Student: The target is a DUF493 domain-containing protein from Campylobacterales. Its site mixes greasy side chains with many lysines, so how does a binder cover the one kind without leaving charges buried and unpaired?

The target sequence is: MVDLNKEKLKLDYPCSWVYKIVILQDDNAKKIVKDVLGGRTHTLKASKTSKKGKFASFNIDLIVHNDEDRTYLYEILGKHSQIKMVL

The starting minibinder, of 90 residues, is: GSSDFTLFQVIEIARRIGKSFIDIKILYKEDPELKEFLEESIEDFAEDQEKRIKDPKLKKFFKKFFKKAKSGDEKEAEELLKEFAKKFKQ

Tutor: Structures and outcomes alike are computed here, and no experiment confirms them. At the start, binder helix 1 runs past the target's L9, L11, W17 and M85, while helix 2 lies across its strands, near K20, V22, F55 and L87. Each mutant is built on the current lead, initially the starting design, and compared with it.

Student: What do Q9S, I13L, F37M and I42M do together?

Tutor: The predicted effect is negative. Binder M37 reaches the same target residues as F37, including V22, F55 and S57, and positions 13 and 42 keep their partners too. But S9 only grazes the target's L11, the binder shifts, and its Y28 loses a hydrogen bond to the target's K84 backbone. Flexible methionine may fill the space less snugly than a flat ring, though no edit is isolated.

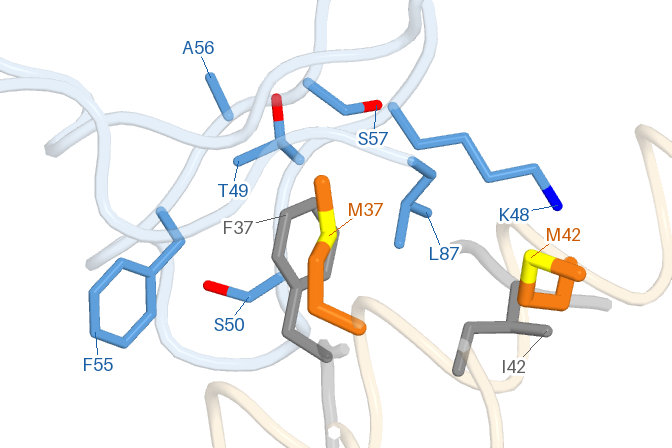
F37M and I42M near target S50, F55, S57 and L87, with old side chains gray, new ones orange and target residues blue. Each close-up shows one of several predicted models, with close polar atoms joined by dashes; the text follows the consensus of the predictions, so the two can differ.

Student: And I11F, R16V, S20I and F45Q?

Tutor: This mutant is predicted to destabilize the complex. Binder F45 lies against the target's K20 and L87; Q45 keeps K20 and hydrogen-bonds to the V18 backbone, but leaves L87. Binder V16 still meets target Y74, F11 gains L4, and I20 trades M85 for L87. Those contacts may not repay the lost aromatic cover.

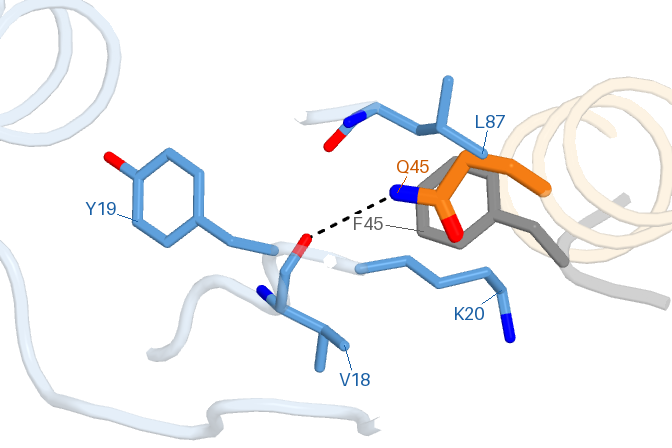
F45Q beside target V18, K20 and L87.

Student: What about E79Y with L81M?

Tutor: The prediction is essentially unchanged. Both sit in binder helix 4, with no lasting target contact before or after.

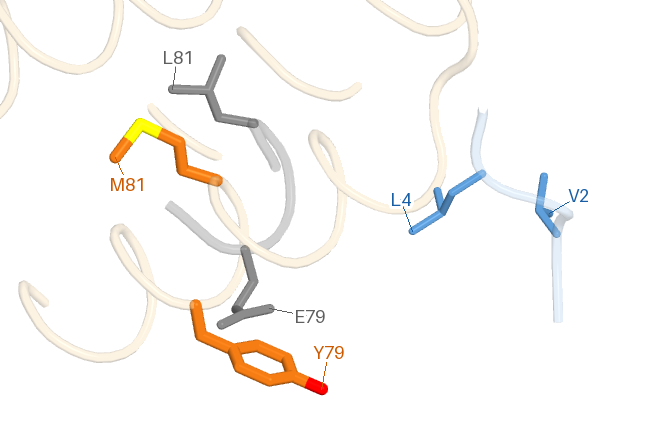
L81M and E79Y, shown with target V2 and L4.

Student: How do D4E, D48E, K82Q and K86I fare?

Tutor: They bring a predicted gain, and this becomes the current lead. In helix 2, binder D48 only brushes the target's N59. Glutamate, one carbon longer, hydrogen-bonds to N59 and forms a salt bridge with target K20. The other new residues make no steady contact, so this extra reach is a plausible but unproven cause.

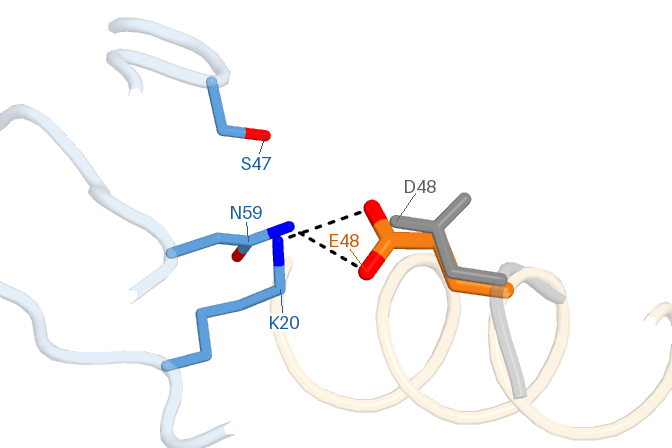
D48E with target K20, S47 and N59.

Student: What happens with I11E, D31N, F37S and S41A?

Tutor: We expect a weaker binder. Of the broad target patch under binder F37, serine retains only F55, probably leaving a hollow. Neutral N31 gives up the binder loop's salt bridge to target K54, although binder E33 picks that lysine up. Binder E11 meets target K6, and position 41 stays marginal.

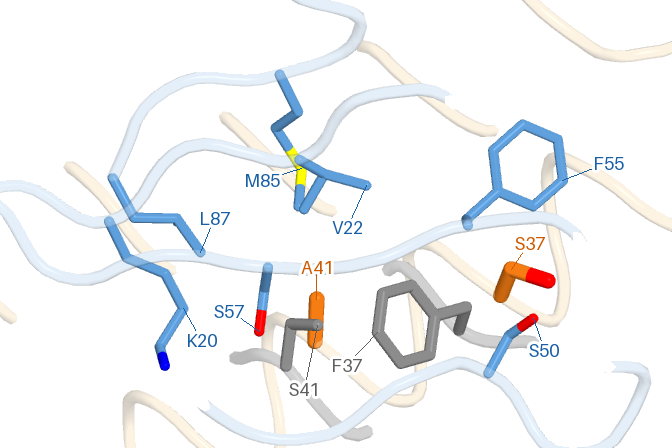
F37S and S41A near target V22, S50, F55 and S57.

Student: And Q9L, E33Q, L38W and E48Y?

Tutor: That is a predicted loss. Binder E33 hydrogen-bonds to the target loop at S50 and the backbone of K52 and K54, whereas Q33 merely rests against F55. Binder Y48 swaps its polar links to target K20 and N59 for contact with V18, bulky W38 loses V22, and L9 keeps its partners. Removing both carboxylates from a lysine-rich surface may be the main cost.

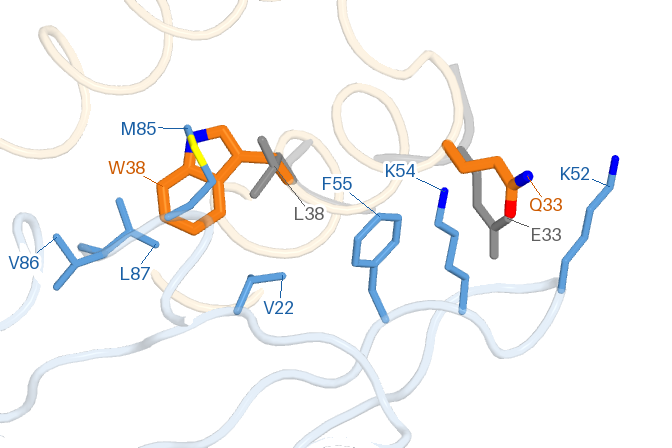
E33Q and L38W near target V22, K52, K54, F55 and M85.

Student: What of E33D, L38M and K89I?

Tutor: The predicted effect is neutral. Binder D33 loses the loop hydrogen bonds but forms a salt bridge with target K52, so retaining the charge may compensate. Binder M38 exchanges target V22 for K84 while keeping M85, and I89 lets go of L9.

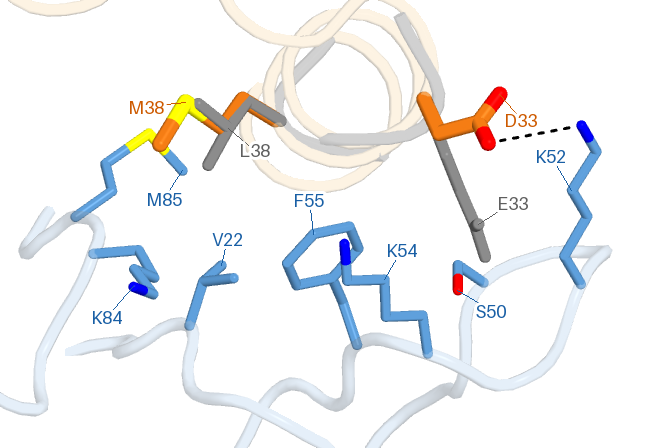
E33D and L38M with target S50, K52, K84 and M85.

Student: How about E12Y, D23V and D31Y?

Tutor: These are predicted to destabilize the complex. In place of a salt bridge to target R70, binder Y12 hydrogen-bonds to R70 and the L9 backbone and touches L11 and W17. Binder V23 settles against target M85. However, Y31 reduces the salt bridge with target K54 to a hydrogen bond, and binder E33 loses its backbone bonds to that loop. The disturbed loop may outweigh the added contacts.

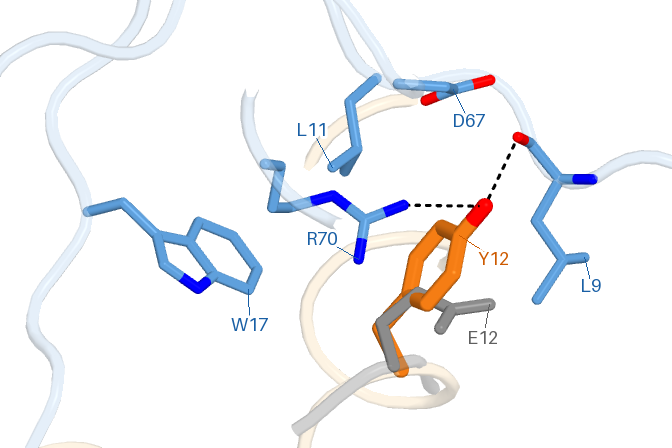
E12Y among target L9, L11, W17 and R70.

Student: What do F8V, L38V and K89I change?

Tutor: The predicted standing hardly moves. Binder V8 still touches the target's L9, K10 and L11, V38 still reaches V22 and M85, and I89 adds K8 beside L9. Smaller hydrophobic residues apparently suffice at 8 and 38.

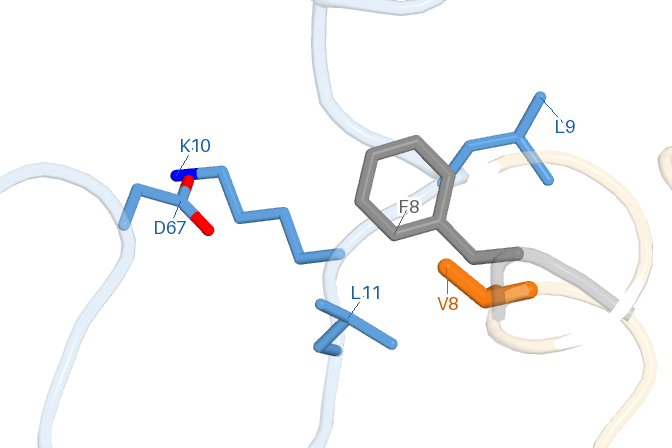
F8V beside target L9, K10 and L11.

Student: And S20H, L38A and E48Q?

Tutor: Neither gain nor loss is predicted. Binder H20, unlike the serine, engages target M85 and L87 and hydrogen-bonds to Y74 and the V86 backbone. Binder A38 loses target V22, and Q48 only skims K20 and N59, but binder D44 now pairs with K20. Gains may offset losses, so the salt bridge from 48 looks replaceable.

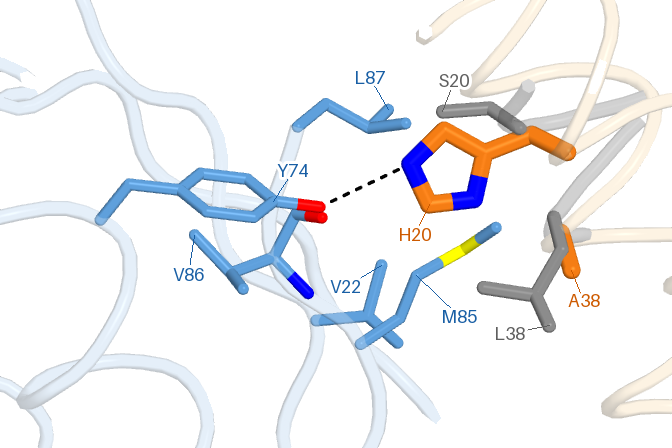
S20H and L38A near target V22, Y74, M85 and V86.

Student: What follows from E12V with L81M?

Tutor: The predicted effect is positive, and both edits enter the current lead. Binder V12 gives up the salt bridge to target R70 and nestles against L11 and W17, while M81 and Q82 in helix 4 now reach target L4. A compact nonpolar residue plausibly suits that greasy spot. L81M appeared earlier in a neutral mutant, which points toward valine without isolating it.

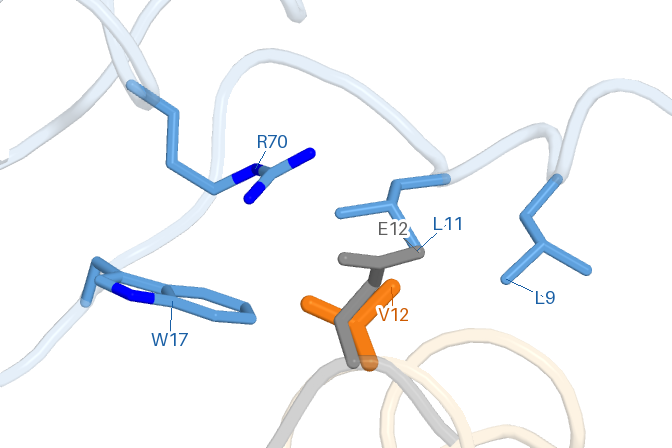
E12V with target L9, L11, W17 and R70.

Student: What about I26K and A85Y?

Tutor: The prediction stays level. Binder position 26 remains away from the target, and Y85 touches target L4 just as alanine does, so the ring finds no new steady partner.

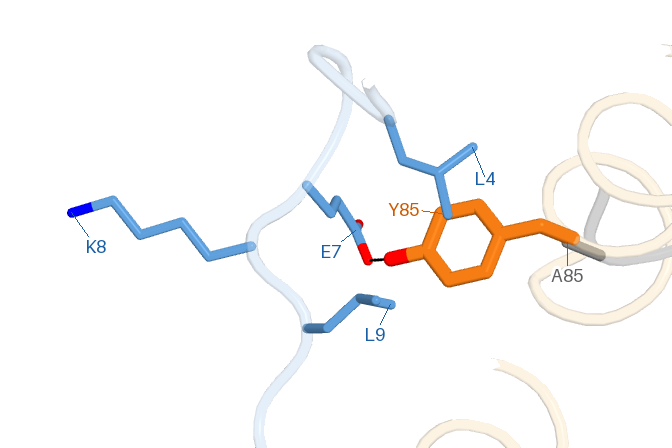
A85Y near target L4, E7, K8 and L9.

Student: And S2L, A85Y and K89I?

Tutor: This is expected to be a stronger binder, and it becomes the current lead. Here binder Y85 spreads across the target's V2, L4 and E7. Binder R52 gains a hydrogen bond to the target's S16 backbone, while binder R16 loses one to Y74. Neither L2 nor I89 holds a contact. A85Y and K89I have each appeared in neutral mutants, so the combination may matter; the contacts don't explain why the ring sits differently.

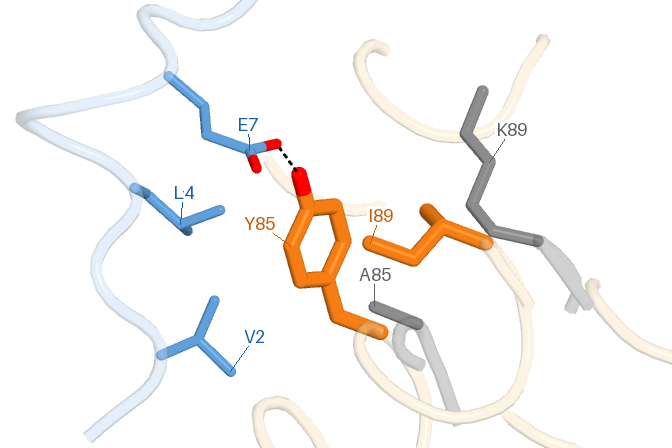
A85Y and K89I with target V2, L4 and E7.

Student: How do I24Y, E48K and R52S turn out?

Tutor: They give a large predicted loss. Binder K48 puts a positive charge beside target K20, where glutamate supplies a salt bridge. Binder S52 drops arginine's hydrogen bonds to target S16, and Y24 largely slips off M85. Since a mutant with neutral Q48 holds level, repulsion may cost more than a missing bridge, though the other edits could contribute.

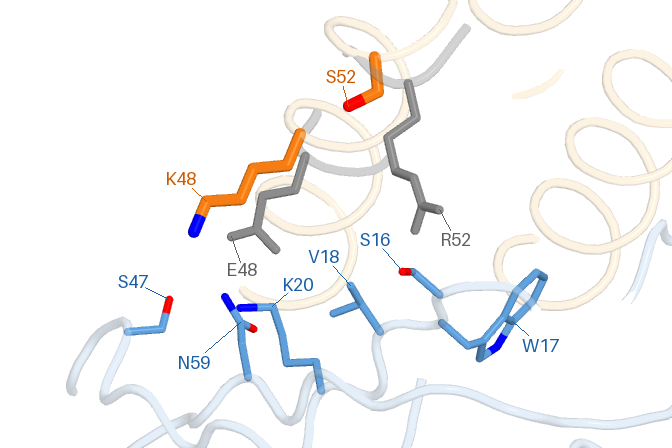
E48K and R52S near target S16, K20 and N59.

Student: What about Q9L, R15K and I24M?

Tutor: The effect is predicted to be negative. Binder L9 keeps target W17 but loses L11, M24 has only a glancing contact with M85, and K15 remains peripheral. Binder V12 also leaves target L11, and D31 loses its bridge to K54. Despite new contacts from binder F5 and Y28, helix 1 seems less well seated.

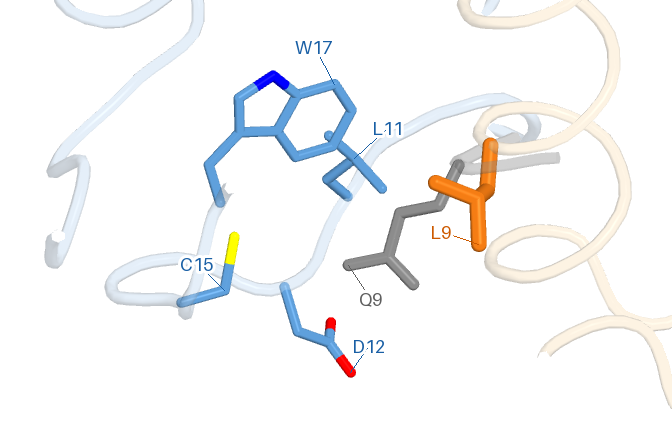
Q9L beside target L11, C15 and W17.

Student: And L34F, Q49N and Y85P?

Tutor: These are predicted to destabilize the complex severely. Binder P85 loses the tyrosine's contacts with target V2, L4 and E7, and proline, lacking a backbone NH, probably disrupts helix 4. Binder F34 keeps target F55 but loses K84, while position 49 still just grazes V18. The binder shifts, pulling its F8 off target L9 and K10, and its Q9 off L11.

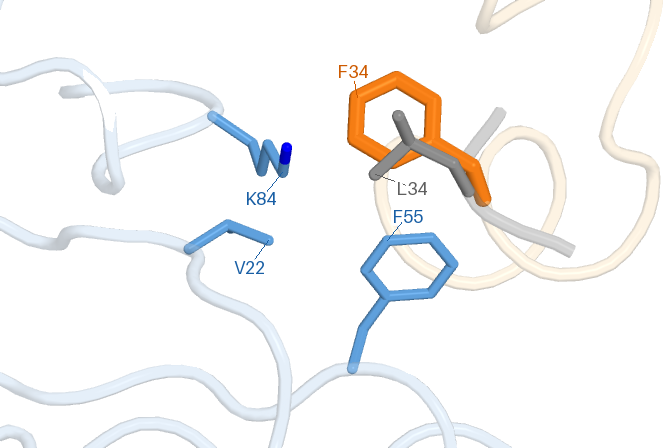
L34F near target V22, F55 and K84.

Student: Which design comes out best overall?

Tutor: The one carrying S2L, D4E, E12V, D48E, L81M, K82Q, A85Y, K86I and K89I. It is predicted to be a far stronger binder than the start, with a confidently modelled interface.

Its sequence is: GLSEFTLFQVIVIARRIGKSFIDIKILYKEDPELKEFLEESIEDFAEEQEKRIKDPKLKKFFKKFFKKAKSGDEKEAEELMQEFYIKFIQ

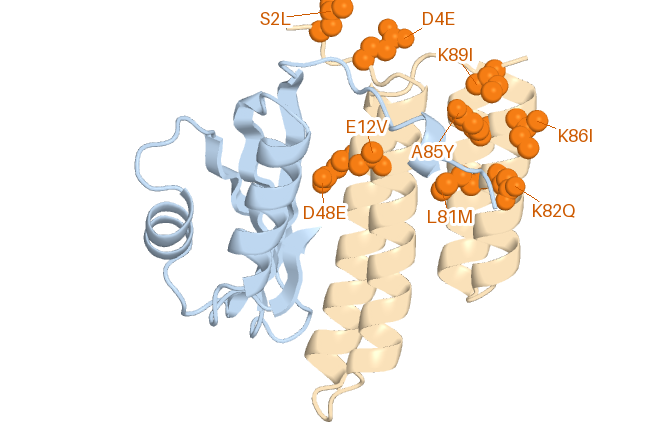
The whole final complex, with the target pale blue, the binder pale orange and side chains that differ from the start as orange spheres.

Student: So what does this target want from a binder?

Tutor: The predictions favor a hydrophobic center with acidic edges, though grouped edits leave each preference an inference. In the center, they favor binder F37 over the target's V22 and F55, F45 and I42 against L87, L34 by F55 and K84, and I24 on M85. Near target L11 and W17, they favor compact V12 alongside Q9 and I13. Binder Y85 can cover the target's N-terminus, and positions 8 and 38 tolerate smaller nonpolar residues.

At the edges, they favor carboxylates at binder 31 and 33 for the target's K52 and K54 loop, and at 44 and 48 for its K48 and K20, with binder R52 bonding to target S16. They argue against a positive charge at binder 48, polar replacements for the rings at 37 and 45, stripping the acids from 31 and 33, and proline in helix 4.